User: The target is the head-tail connector protein of Enterococcus casseliflavus.

Target sequence: MDLNEIKNYLRVDHSFDDTLLTTLKKVAEEYVYSAIELKNVQDSRFDLAVLLLIGHFYSNRSATTGENISSLPLGVTSLIHQLRGLGSDT

Starting antibody Fv, numbered sequentially along each chain: VH: EVQLVESGGDLVKPGGSLKLSCAASGFTFSDYWMSWVRQTPDKRLEWVATISSDGSYTYYPDSVKGRFTISRDNAKNTLYLQMSSLKSEDSAMYYCARNLFPFMAAFAYWGQGTLVTVSA VL: DIVMTQSPSSLTVTAGEKVTMSCTSSQSKKSKKPRHVIVTWYQQKPGQPPKVLIYWDVMRASGVPDRFTGSGSGTDFTLTISSVQAEDLAVYYCQNNYISSPTFGGGTKLELK

Reply: Every structure here, like every gain, loss or tie, is computed rather than measured.

User: What do VL R35L and S62T do?

Reply: VL Arg35 grazes target Glu30, and Ser62 rests against target Thr64. The variant ranks far lower, so the starting design remains the baseline. No reliable binding arrangement emerges, leaving the cause unclear.

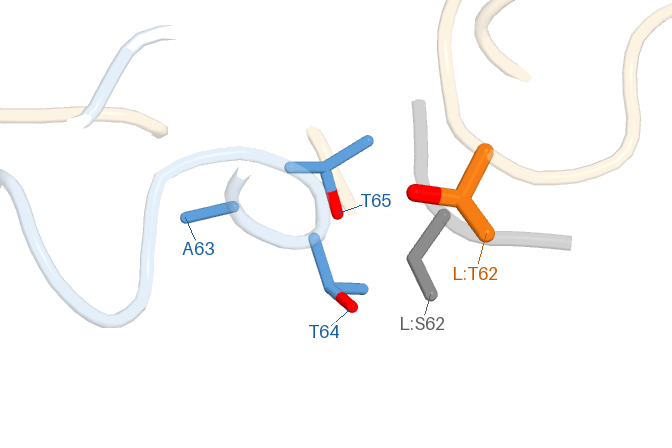
VL S62T near target Ala63, Thr64 and Thr65, with the old side chain gray, the new orange and target residues blue. These views use one predicted model apiece and draw its polar contacts as dashes; the description keeps to bonds found in a majority of the models.

User: And VH Y109F with VL I38T?

Reply: VH Tyr109 contacts target Thr65, while VL Ile38 lies across the target's helical Lys26, Val27 and Glu30. Predicted affinity is lower. The new contacts are uncertain, but polar threonine may suit Val27 poorly.

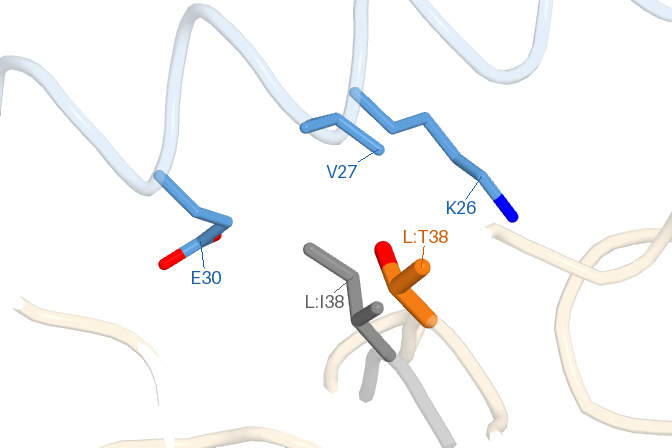
VL I38T beside target Lys26, Val27 and Glu30.

User: What about VL Y55W and Y98K?

Reply: Framework Tyr55 skims target Arg61, Ala63 and Thr64, and VL Tyr98 meets target Glu30. This pair comes out behind in the prediction. With no dependable placement, nothing shows lysine pairing with that glutamate.

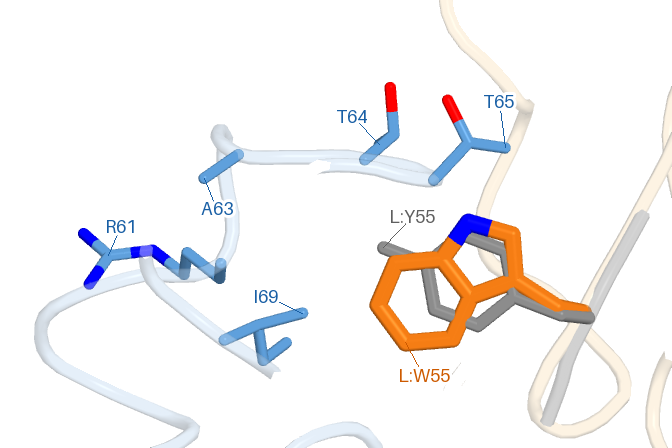
VL Y55W overlaid on the baseline pose, near target Arg61, Thr64 and Ile69.

User: How do VH F101D and Y109S fare?

Reply: VH Phe101 leans on target Ile69, and Tyr109 on target Thr65. The variant ranks much worse. Its geometry is unresolved, though burying aspartate's charge beside isoleucine would probably be costly.

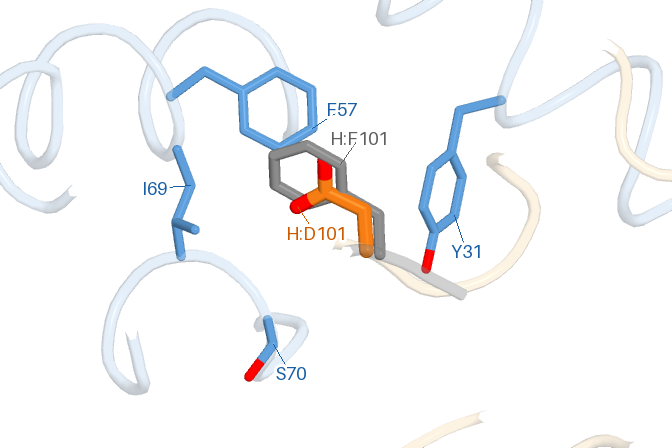
VH F101D overlaid on the baseline pose, among target Tyr31, Phe57 and Ile69.

User: What of VH P102L with VL V37A?

Reply: VH Pro102 touches target Tyr31, and VL Val37's backbone hydrogen-bonds to target Lys26. The combination ranks lower. It cannot be placed reliably, and the reason is unclear, since alanine could make the same backbone bond.

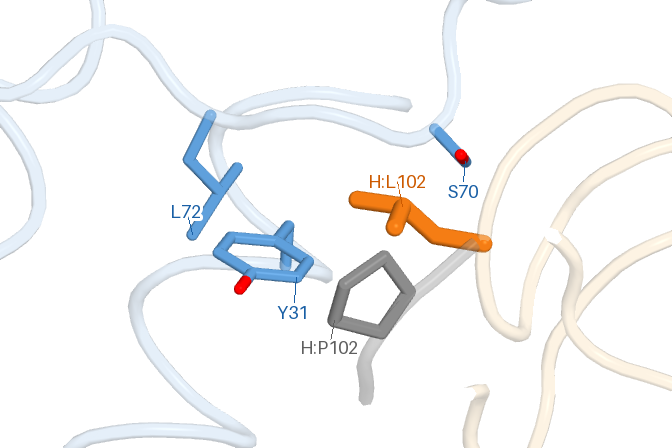
VH P102L near target Tyr31, Ser70 and Leu72.

User: And VH F103M with VL Y98V?

Reply: VH Phe103 covers target Tyr31, Ser34 and Ala35, and VL Tyr98 adjoins target Glu30. Predicted affinity is far lower. No trustworthy pose results; removing both rings may sacrifice broad contact along this helix.

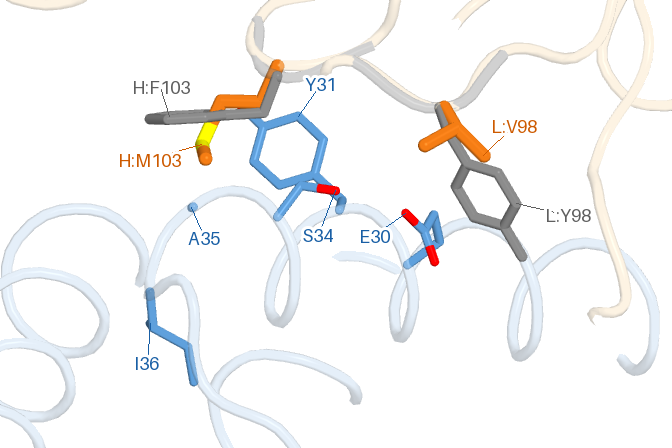
VH F103M and VL Y98V overlaid on the baseline pose, by target Glu30, Tyr31, Ser34 and Ala35.

User: What happens with VH Y32F and R98T?

Reply: VH Tyr32 contacts target Glu67 and Ser70, while Arg98 hydrogen-bonds to target Thr65's backbone. The variant ranks worse. Its contacts are uncertain, but losing the hydroxyl and arginine's reach may leave this polar stretch without partners.

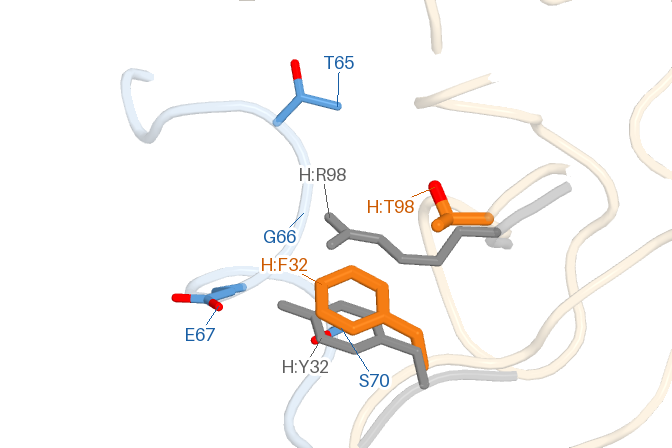
VH Y32F and R98T near target Thr65, Glu67 and Ser70.

User: Suppose VH Y32F comes with VH Y59I instead?

Reply: VH Tyr32 again starts against target Glu67 and Ser70, and Tyr59 brushes target Glu37. The modelled interface deteriorates, with no settled arrangement. Both Y32F variants trail, hinting that the hydroxyl matters, though neither isolates it.

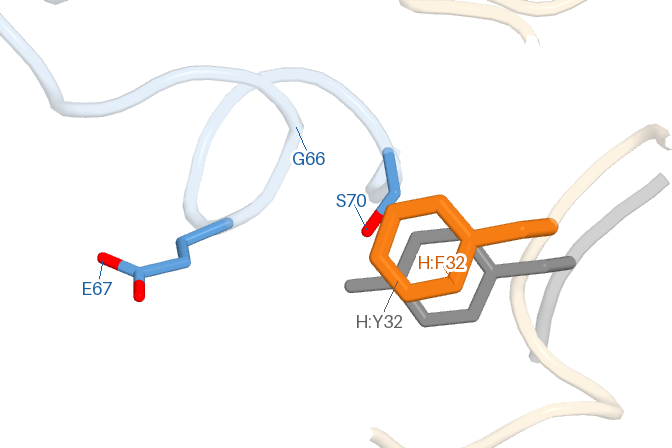
VH Y32F beside target Gly66, Glu67 and Ser70.

User: What about VH L100N and P102D?

Reply: VH Leu100 sits against target Thr65, and Pro102 against target Tyr31. This variant comes out far behind in the prediction. Its placement is doubtful; two short polar side chains may be hard to bury together here.

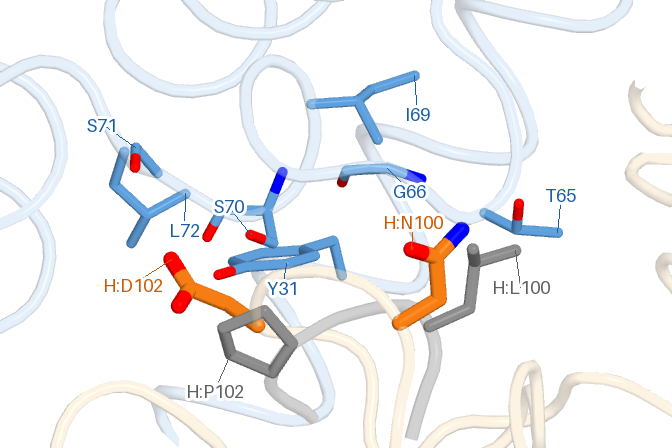
VH L100N and P102D overlaid on the baseline pose, near target Tyr31, Thr65 and Ser70.

User: And VH F103I with Y109T?

Reply: VH Phe103 lies over target Tyr31, Ser34 and Ala35, and Tyr109 meets target Thr65. The pair ranks far worse, without a credible pose. Both Phe103 replacements accompany large losses, suggesting a flat ring fits best, although each has a companion substitution.

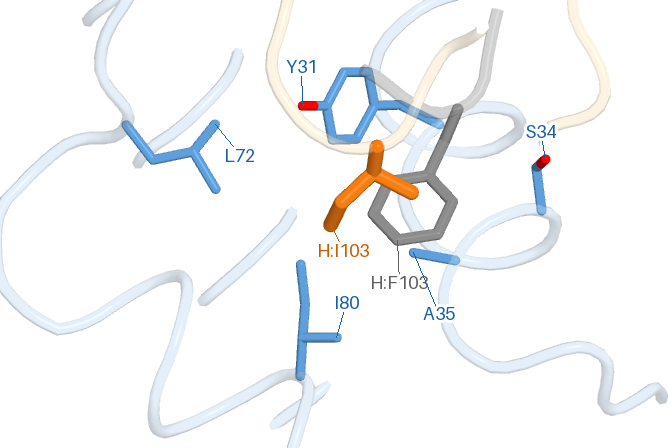
VH F103I near target Tyr31, Ser34 and Ala35.

User: How about VH P102E and M104I?

Reply: VH Pro102 touches target Tyr31, and Met104 spans target Val27, Glu30 and Tyr31. Predicted affinity is about unchanged, so the starting design stays the baseline. The pose differs: Glu102 contacts target Ser71 and Leu72, hydrogen-bonding to Leu72's backbone and, through its own backbone, to Tyr31. Ile104 meets target Tyr31, Ser34 and Ala35. The new contacts may simply offset those lost.

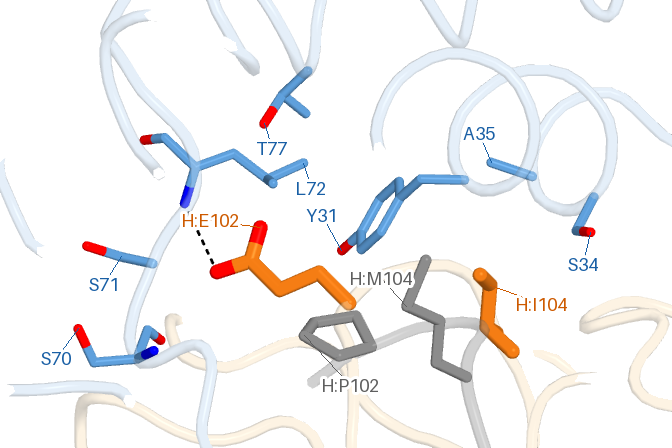
VH P102E and M104I among target Tyr31, Ser34, Ala35, Ser71 and Leu72.

User: What do VL V37T and I38V do?

Reply: VL Val37's backbone bonds to target Lys26, and Ile38 contacts target Lys26, Val27 and Glu30. The variant ranks about level and is not kept. Both new residues preserve those contacts, though VH Tyr32 loses target Glu67. Presumably the backbone bond tolerates threonine, and valine supplies enough nonpolar surface.

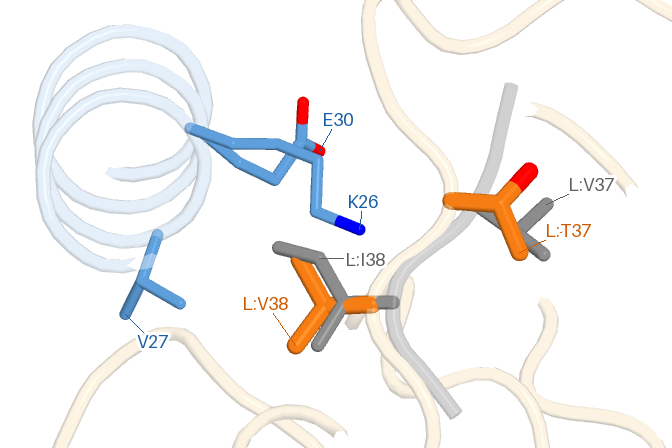
VL V37T and I38V beside target Lys26, Val27 and Glu30.

User: And VH F101L with VL D57E?

Reply: VH Phe101 touches target Ile69, and VL Asp57 forms a salt bridge with target Lys26. Predicted affinity is higher, making this the baseline. Leu101 reaches target Tyr31, Phe57 and Ile69, while Glu57 keeps the bridge. VH Leu100 gains a backbone hydrogen bond to target Ser70, although it and VH Tyr109 leave target Thr65, and VH Tyr32 leaves target Glu67. Leucine may fit the hydrophobic patch more snugly, but the longer acid could also contribute.

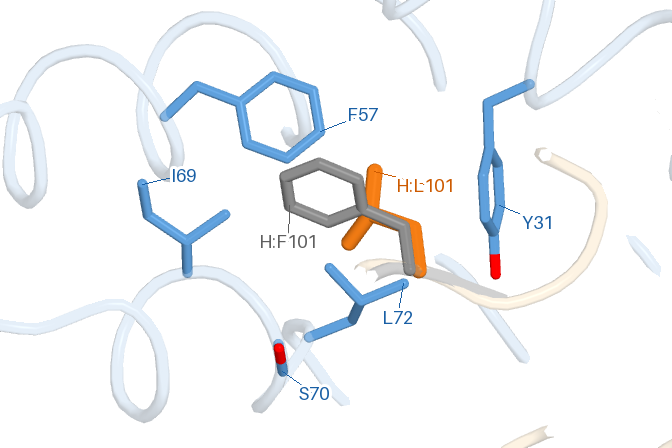
VH F101L among target Tyr31, Phe57 and Ile69.

User: What about VH P102E with VL K33Y?

Reply: VH Pro102 rests on target Tyr31, while VL Lys33 has no lasting partner. The modelled interface improves, and both substitutions join the baseline. Glu102 touches and hydrogen-bonds to Tyr31, and VL Tyr33 settles against the target's own Tyr33. VH Tyr32 and Leu100 lose their interactions with target Ser70, and VH Met104 loses Tyr31. The added aromatic contact, the new hydrogen bond or both may outweigh these losses.

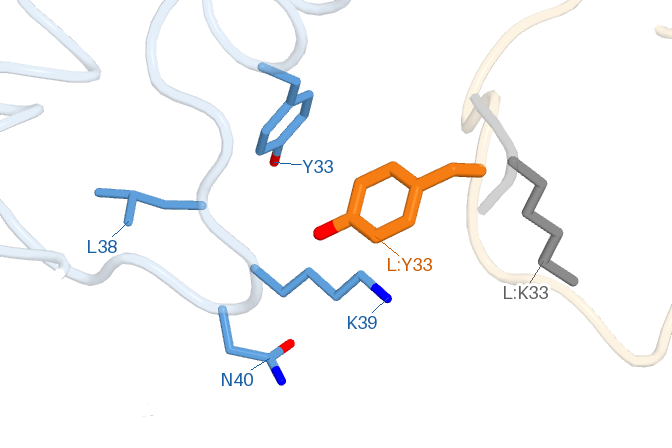
VL K33Y near target Tyr33, Leu38, Lys39 and Asn40.

User: How do VH M104L and A106P fare?

Reply: VH Met104 now contacts target Val27, and Ala106 touches nothing consistently on the target. The variant ranks far lower and is dropped. Leu104 shifts to target Glu30 and Tyr31, while Pro106 stays unengaged. VH Tyr32 and Leu101 gain target Ser70, but VH Glu102 loses Tyr31, and VH Tyr57 loses its hydrogen bond to target Arg84. Branched leucine or rigid proline may reshape CDR-H3.

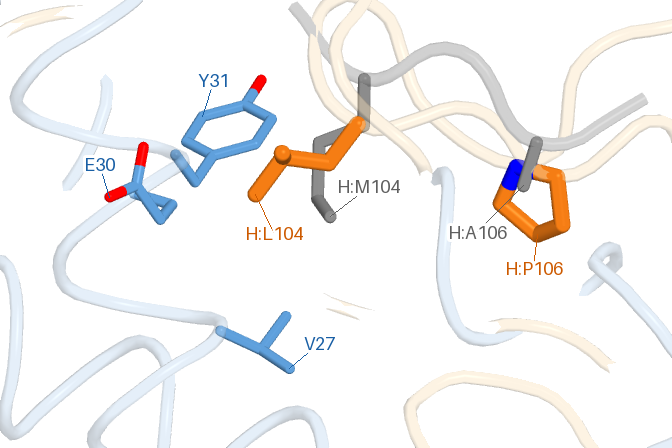
VH M104L and A106P with target Val27, Glu30 and Tyr31.

User: And VH W33A with L100M?

Reply: VH Trp33 lacks a persistent target contact, and Leu100 only skims target Gly66 and Ser70. This pair comes out ahead in the prediction and becomes the baseline. Met100's backbone hydrogen-bonds to Ser70, while Ala33 remains unengaged. VH Tyr57 settles against target Arg84 and VH Met104 regains target Tyr31, which VH Glu102 loses. The benefit may be indirect, through loop repositioning, and cannot be assigned to either substitution alone.

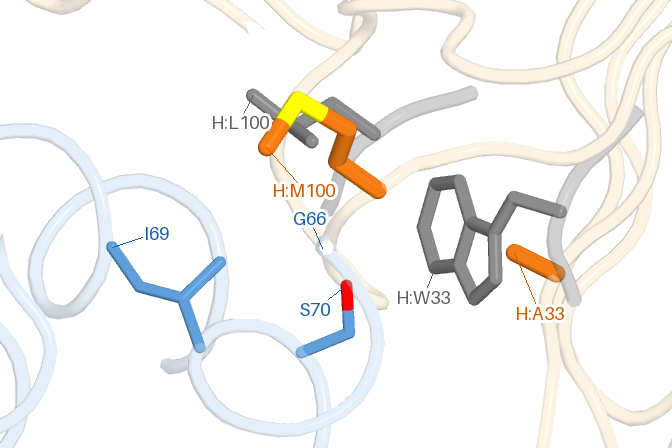
VH L100M and W33A with target Gly66, Ile69 and Ser70.

User: Which design is best overall?

Reply: The one carrying VH W33A, L100M, F101L and P102E with VL K33Y and D57E. It ranks far higher than the start, and its interface is confidently predicted.

Final design: VH: EVQLVESGGDLVKPGGSLKLSCAASGFTFSDYAMSWVRQTPDKRLEWVATISSDGSYTYYPDSVKGRFTISRDNAKNTLYLQMSSLKSEDSAMYYCARNMLEFMAAFAYWGQGTLVTVSA VL: DIVMTQSPSSLTVTAGEKVTMSCTSSQSKKSKYPRHVIVTWYQQKPGQPPKVLIYWEVMRASGVPDRFTGSGSGTDFTLTISSVQAEDLAVYYCQNNYISSPTFGGGTKLELK

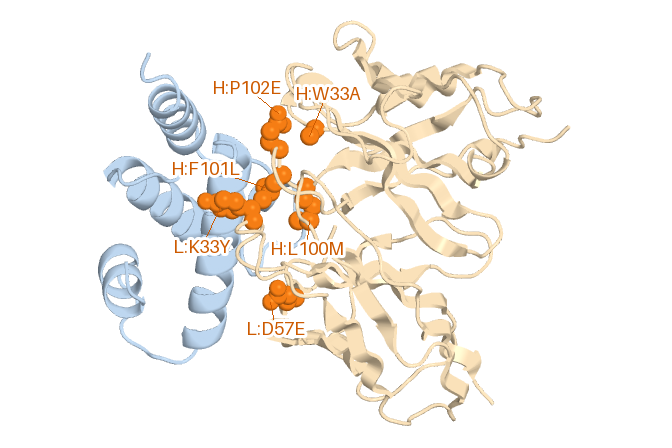
The final complex, with the target pale blue, the binder pale orange and substituted side chains as orange spheres.

User: What does this target want from a binder?

Reply: The predictions favor a hydrophobic center: leucine at VH 101 against target Tyr31, Phe57 and Leu72, phenylalanine at VH 103 over target Tyr31, Ser34 and Ala35, and flexible methionine at VH 104 by target Val27. VL Trp56, never varied, covers target Leu24, Val27, Phe57 and Ile69. VL 38 suits a branched nonpolar residue, and VL 33 a tyrosine beside target Tyr33 and Leu38.

Around that center, they favor polar partners: an acid at VL 57 for target Lys26, VH Tyr32 and Arg98 for target Glu67, VH Tyr57 for target Arg84, and VL Arg35 for target Tyr33. Backbone hydrogen bonds link VH Met100 to target Ser70, and VL Arg35 and His36 to target Glu30.

They argue against charge at VH 101, replacing VH Phe103 or VL Tyr98, stripping those polar partners, and combining VH Leu104 with Pro106. Because the substitutions all come in pairs, each single-position preference remains an inference.